# A helical minibinder against a DUF883 protein

The site on this DUF883 domain-containing protein from Betaproteobacteria posed a problem of mixed chemistry. Its helices present leucine, isoleucine, valine and alanine close to acidic and basic side chains. A binder has to cover the nonpolar surface while leaving each nearby charge either a partner or access to water.

Target sequence: MKTPETTNNEKLVQDIKAVVSDAEAILHATAGQAGGEIAQLRSTMTARLAEAKNRLMEAETAMVDKAKIAAKATDEYVHENPWQSIVIAGGVGFLVGYLVSSRRD

Starting minibinder, 87 residues: SPKEEEKIKTALETIIVKKVTIITKTLVEKGKGGDPGILELARLLTIIIEAVIDLAGFDPDNPLHRKLKKTLKKNAKMLKETLAAHN

This is the structural model for those sequences.
Amino acid sequence: MKTPETTNNEKLVQDIKAVVSDAEAILHATAGQAGGEIAQLRSTMTARLAEAKNRLMEAETAMVDKAKIAAKATDEYVHENPWQSIVIAGGVGFLVGYLVSSRRD
Amino acid sequence: SPKEEEKIKTALETIIVKKVTIITKTLVEKGKGGDPGILELARLLTIIIEAVIDLAGFDPDNPLHRKLKKTLKKNAKMLKETLAAHN
């Protein structure tokens, strides 16, 4: 059985993953900005974002494992699929896609 | 054009700051109880915020950029205070 707290934590993880994706979109949208210091800064920020992604995946896995232990006693009651937060992830992709299209004039 | 690229960047940064602000409020509130999972998410968001501040290269002469940077720093401070309360 899922609790409201477990569902909220899944939403938080997905929302944070969306923020990471948005930050990566900034990196990709600015890839043409050259310069030695800018290139090093971008490399550093890419590594920090990748580390944050990895740790977020580890935290998500730990939450799932904890929920599986709790769910063993209620196995016949569980008939809902986990579901993902709908909320924010699409907005940046649409915005970037729209703006890339407008560059073509 | 460089001006269109700057507008794209600022729009993305604005979206990020709005999302971060919402998530920060939730993590601070949920983290008051000391739940290790929530505190780990708060730590991760702090790392992400600091990366965004460095990545964005906010222009101190742009009033919107000053507000965005200040808001990110405020959110990071709130998360760090929540983490410190449970050391």

All structures were computed, and every change in binding described here is a prediction rather than a measurement. Each candidate carried a single binder mutation and was compared with the working design, the best one up to that point.

## The nonpolar core and its borders

I to V at position 48 left predicted affinity about the same. This isoleucine, in the binder's second helix, lay against target V20 and A52. Valine, one carbon smaller, kept only V20, apparently at little cost. Isoleucine stayed.

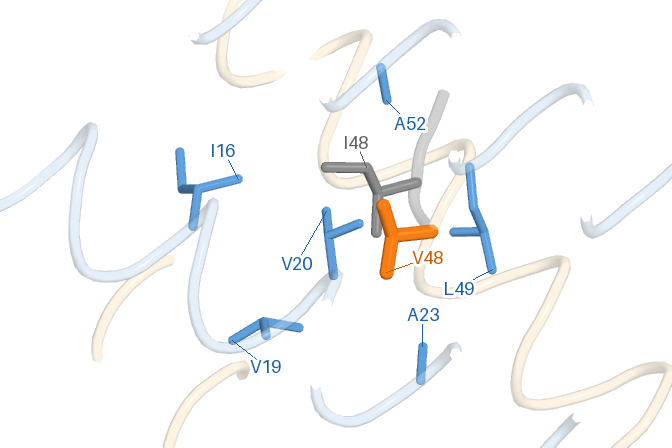
I to V at position 48, with the old side chain gray, the new one orange, and target residues, including V20 and A52, blue. Here and below, any dashes link polar atoms that lie close in one sampled model; the text counts only contacts that most of the models share.

I to R at position 15 was predicted to improve binding. On the first helix, isoleucine had only grazed target D22 and L95, whereas arginine formed a salt bridge with D22. Binder I8 also gained contact with target A29. Giving the carboxylate a positive partner probably helped, and this candidate became the working design.

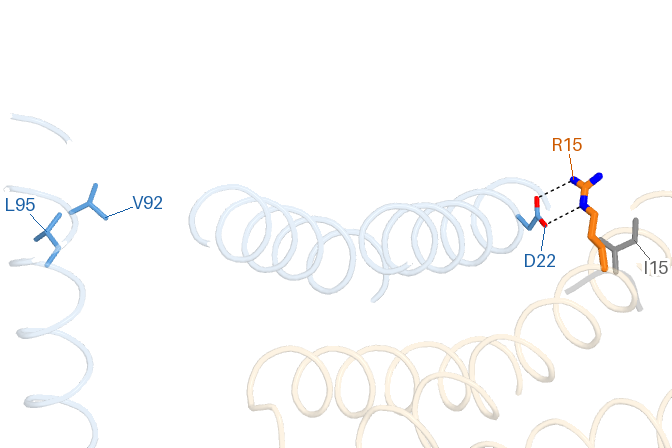
I to R at position 15, with target D22, V92 and L95.

E to R at position 5 scored level with the working design and was not kept. Near the start of the first helix, glutamate had brushed target A29 and Q33, and arginine was similarly loose beside A29 and A31. Elsewhere, binder K30 gained contact with target L12, while binder I8 lost target A29.

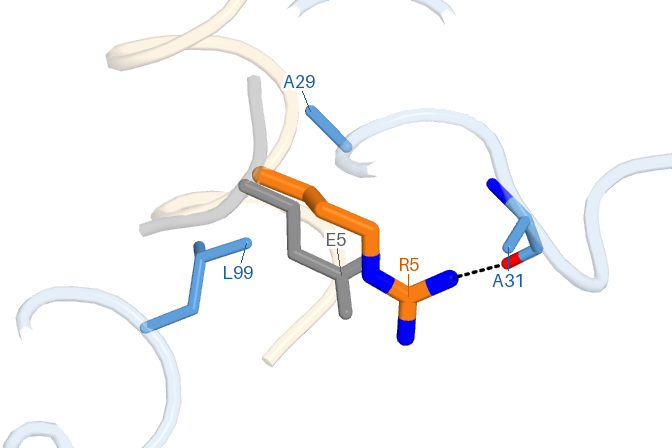
E to R at position 5 near target A29 and A31, with the old binder overlaid on the new pose.

## The end of the second helix

L to G at position 55 gave a predicted gain and was carried forward. Leucine had rested on target I26 and L27, while glycine scarcely reached target L41 and M45. However, binder A51 now met target M45, and binder A56 met target I26. Removing a bulky side chain may have let these small neighbours settle closer.

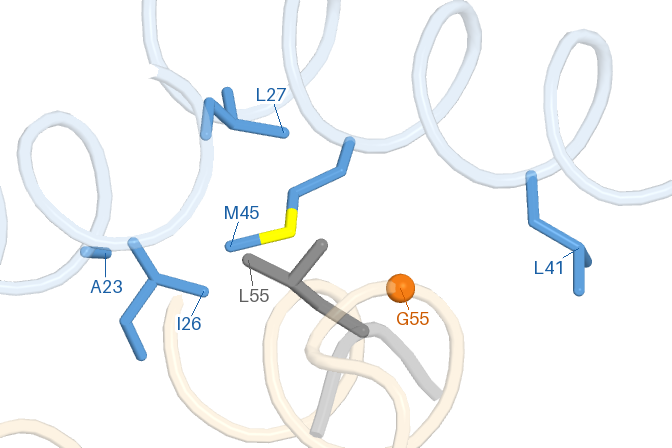
L to G at position 55, with target I26, L27, L41 and M45.

With A to Q at position 56, predicted affinity decreased, so alanine remained. Both residues contacted target I26 from the loop after the second helix, and the contacts alone did not explain the loss. A longer, polar side chain may be a poorer match for that nonpolar spot.

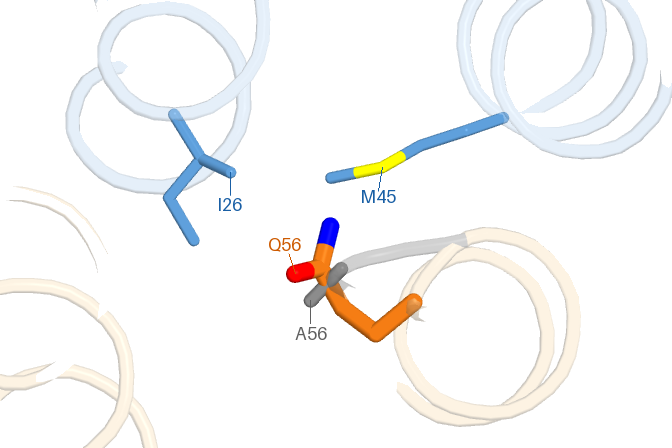
A to Q at position 56, with target I26 and M45.

## Along the first helix

E to W at position 5 scored below the working design and was dropped. Tryptophan turned a glancing approach to target A29 into a real contact, but binder A51 lost target M45. Since arginine had been tolerated here, the rigid ring may have disturbed the fit in a way that flexible side chains did not.

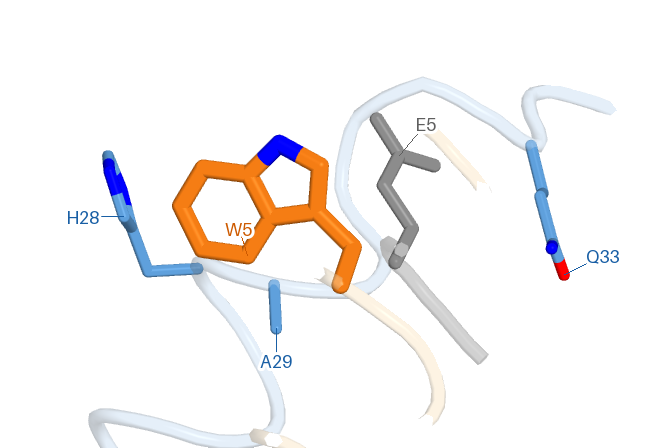
E to W at position 5, with target H28, A29 and Q33.

K to L at position 9 was predicted to impair binding. Lysine had lain against target T30, and leucine kept that contact while adding target I26. Extra nonpolar contact would ordinarily look favorable, so the contacts offered no explanation. Lysine was retained.

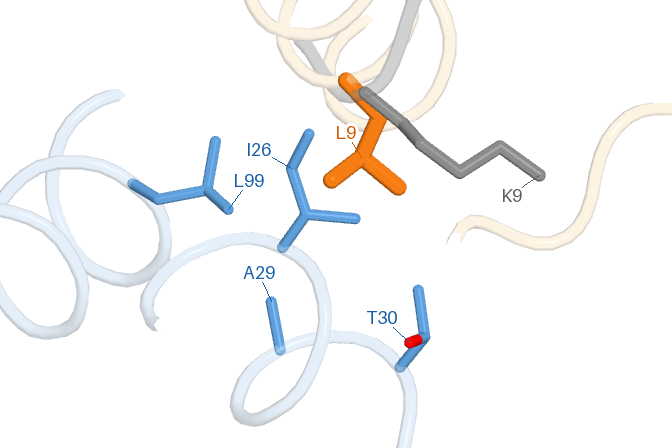
K to L at position 9 near target I26 and T30, with the old binder overlaid on the new pose.

T to G at position 26 made no clear difference to predicted binding. Threonine had touched target L12, whereas glycine had no consistent partner. That contact seemed dispensable, perhaps because binder L27 also covered the same leucine. The working design kept threonine.

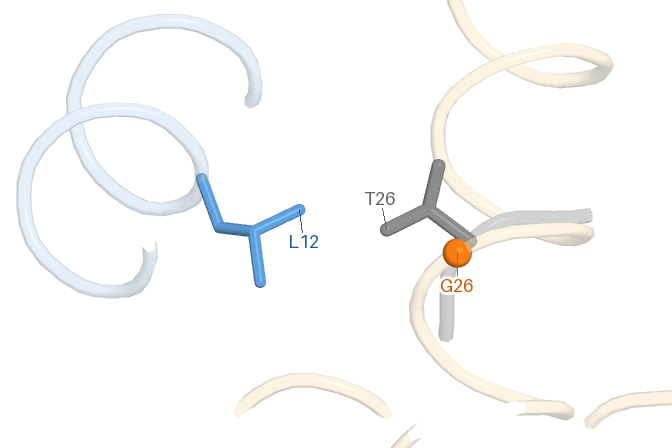
T to G at position 26, with target L12.

K to L at position 30 scored on a par with the working design and was set aside. Lysine had skimmed target N8 and L12, and leucine made only marginal contact with the latter. The more hydrophobic side chain apparently found little additional surface to bury.

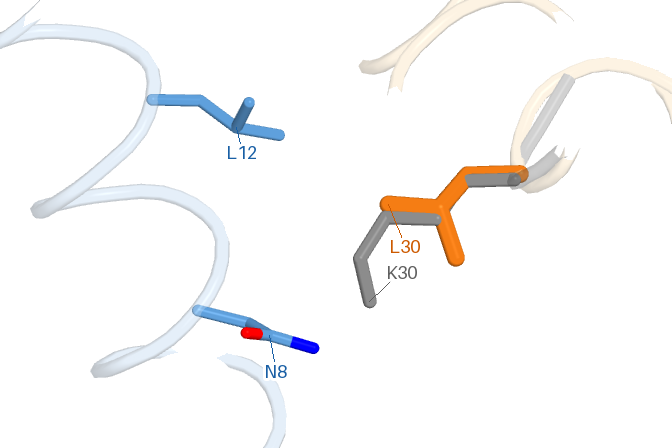
K to L at position 30, with target N8 and L12.

## Beside the target's arginines

E to L at position 50 caused a large predicted loss and was rejected. This second-helix glutamate had only lightly touched target R48. Leucine made no lasting target contact, and the salt bridge between binder D54 and target R48 disappeared too. The glutamate may have helped hold the arginine in an acidic environment, a role greater than its direct contact suggested.

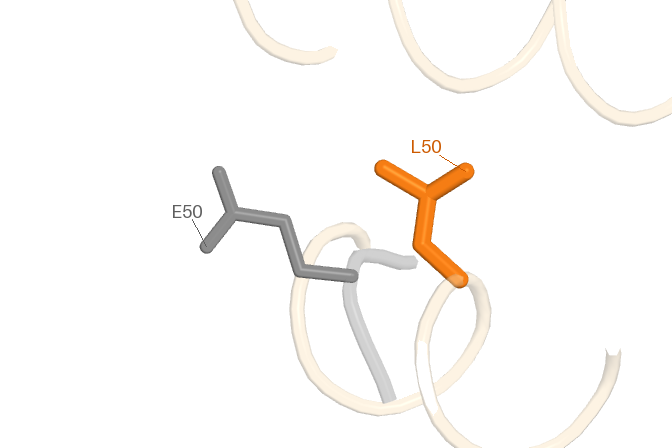
E to L at position 50, with the old binder overlaid on the new pose and no target residue near enough to draw.

Predicted affinity held steady with R to N at position 43. Arginine, on the second helix, had no stable target partner, and asparagine only approached target R55. Removing a positive charge near another brought no evident benefit, so the mutation was not adopted.

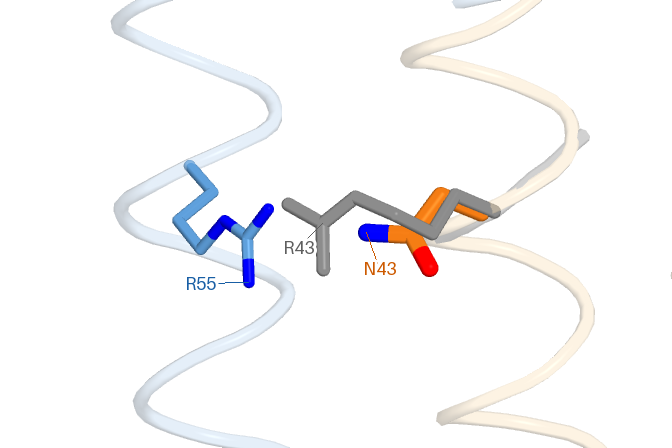
R to N at position 43, with target R55.

## The middle of both helices

The candidate with E to P at position 13 was predicted to bind worse and was discarded. Proline sat more firmly against target I26 than glutamate had, but binder K9 lost target T30 and binder A56 lost target I26. Proline lacks the backbone hydrogen used in helical hydrogen bonds, so it plausibly distorted the first helix.

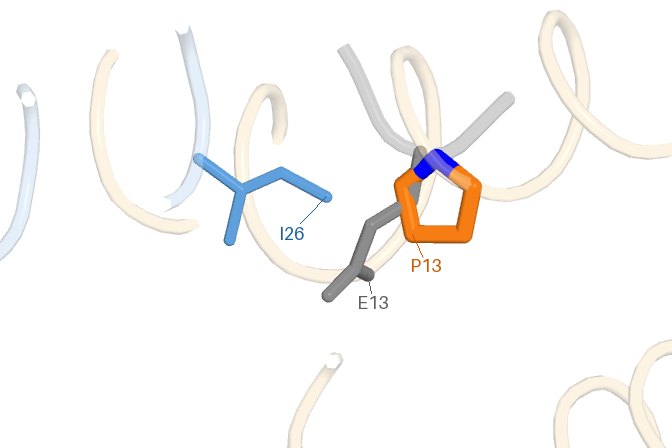
E to P at position 13, with target I26.

L to V at position 45 lowered predicted affinity, and leucine stayed. Valine made closer contact with target I16, which leucine had merely skirted, so the contacts did not account for the result. Its weaker preference for helices, or altered packing within the binder, may have been responsible.

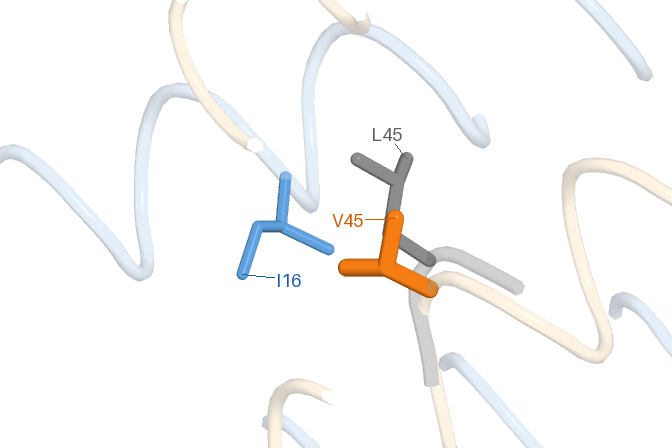
L to V at position 45, with target I16.

L to I at position 44 increased predicted affinity and entered the working design. Leucine had contacted target R55 and L56, and isoleucine kept both while adding A52. One turn along the second helix, binder I47 gained contacts with target R48 and R55. The two isomers differ only in branching, which suggests that shape improved the fit.

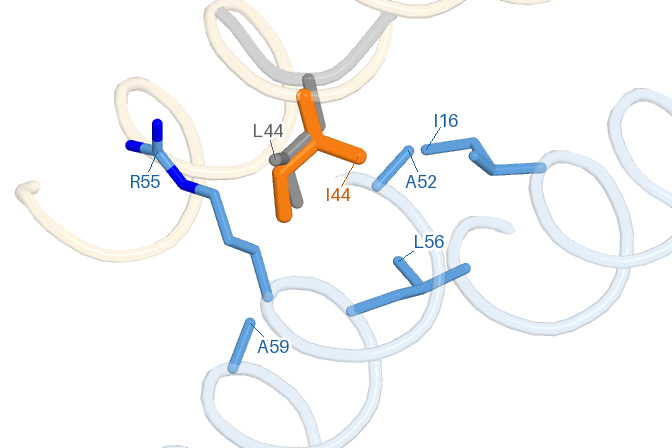
L to I at position 44, with target A52, R55 and L56.

## The polar rim

D to E at position 54 was neutral for predicted binding. Both acids formed a salt bridge with target R48, although binder I8 lost target A29 in this candidate. The flexible arginine seemed able to accommodate either length, and aspartate was retained.

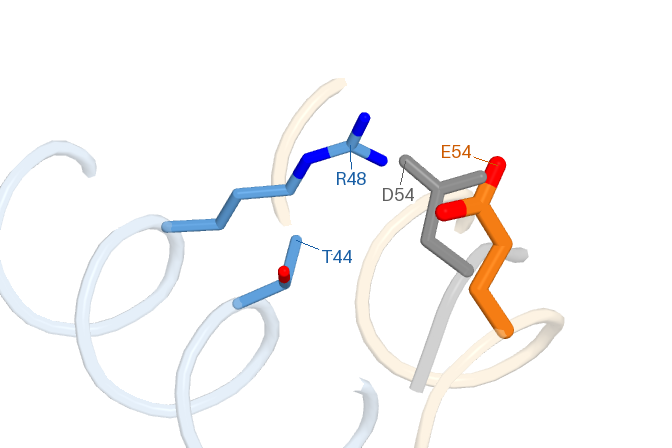
D to E at position 54, with target T44 and R48.

K to D at position 30 produced neither a predicted gain nor a loss. In the working design at this stage, lysine leaned on target L12, while aspartate only grazed target N8. Together with the earlier leucine, this suggested a position tolerant of very different chemistry. Lysine remained.

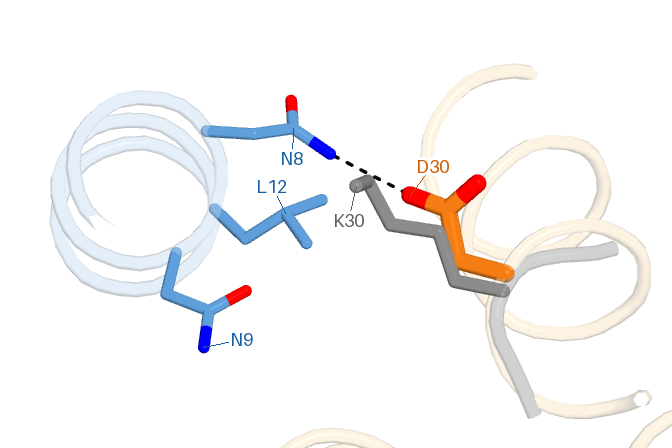
K to D at position 30, with target N8, N9 and L12.

I to H at position 38 roughly matched the working design and was not carried forward. Early in the second helix, isoleucine had brushed target N9 and L12, whereas histidine hydrogen-bonded to N9. Binder D35 also no longer sat close to the like charge of target E5. These apparent benefits may have been offset as binder I8 lost target A29 and binder K30 lost target L12.

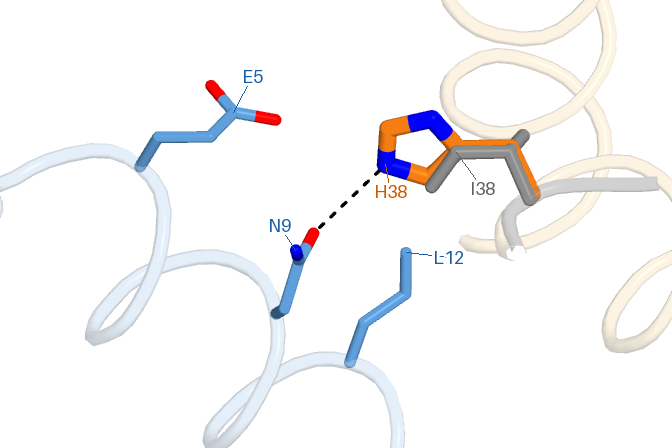
I to H at position 38, with target E5, N9 and L12.

## Around the target's paired valines

I to V at position 48, now in a binder carrying R15, I44 and G55, again left predicted affinity essentially unchanged. As before, valine held target V20 and gave up A52, so reaching that alanine from here seemed unnecessary in either background. Isoleucine was kept.

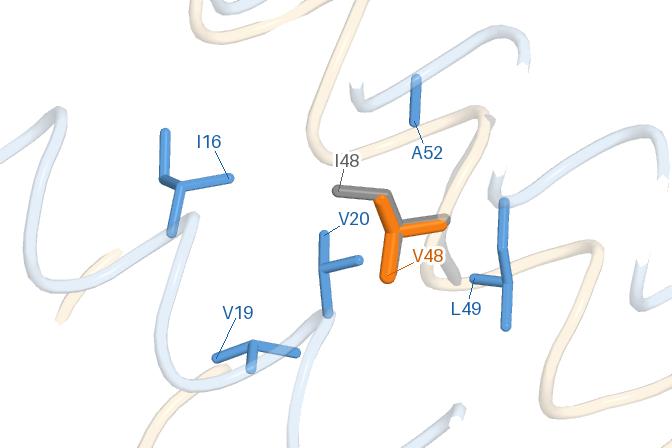
I to V at position 48, with target V19, V20, L49 and A52.

With K to R at position 19, the candidate was predicted to bind about equally well. On the first helix, arginine preserved lysine's contact with target V19 and salt bridge to D22, and added a hydrogen bond to the backbone of target A18. The close approach of binder D35 to target E5 also disappeared. The contacts did not reveal why no gain followed, and lysine stayed.

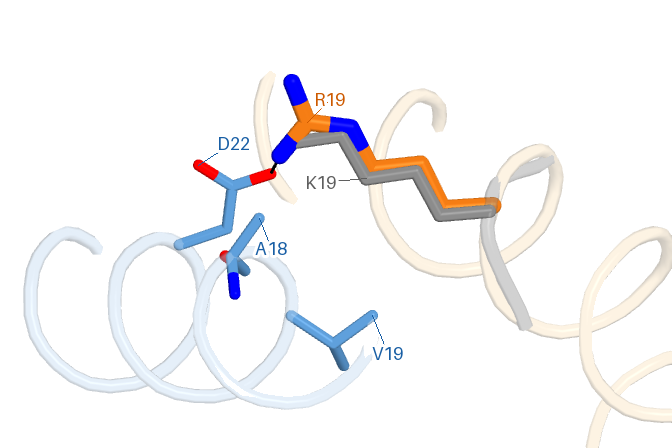
K to R at position 19, with target A18, V19 and D22.

## The whole interface

The best design combined I to R at position 15, L to G at position 55 and L to I at position 44. It scored far above the starting design, and its interface was predicted with confidence.

Final sequence: SPKEEEKIKTALETRIVKKVTIITKTLVEKGKGGDPGILELARILTIIIEAVIDGAGFDPDNPLHRKLKKTLKKNAKMLKETLAAHN

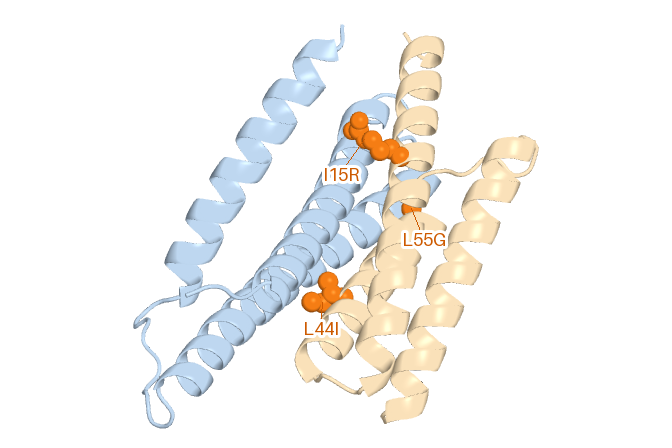
The final complex, with the target pale blue, the binder pale orange and side chains that differ from the start as orange spheres.

The predictions favored two helices presenting a largely aliphatic face. In the first, binder L12, I16, V20, I23 and L27 covered the target from L12 to I26. In the second, binder L41 met target L12, V13 and I16, while binder I44, I47 and I48 together engaged target V20, R48, A52, R55 and L56. Isoleucine was preferred to leucine at binder position 44, and either isoleucine or valine served at 48. Small residues were favored where that helix ended, with glycine over leucine at 55 and alanine over glutamine at 56.

Around this face, the predictions favored complementary charges: binder R15 and lysine or arginine at 19 for target D22, and binder E50 with either acid at 54 for target R48. Binder E40 paired with target R55, though it was never varied. Binder positions 26, 30, 38 and 43 tolerated the mutations tried.

Above all, the predictions argued against replacing binder E50 with leucine. They also disfavored tryptophan at 5, leucine at 9, proline at 13 and valine at 45. Each of those four made a new or firmer nonpolar contact yet lowered predicted affinity, so added contact alone was a poor guide to what suited this target.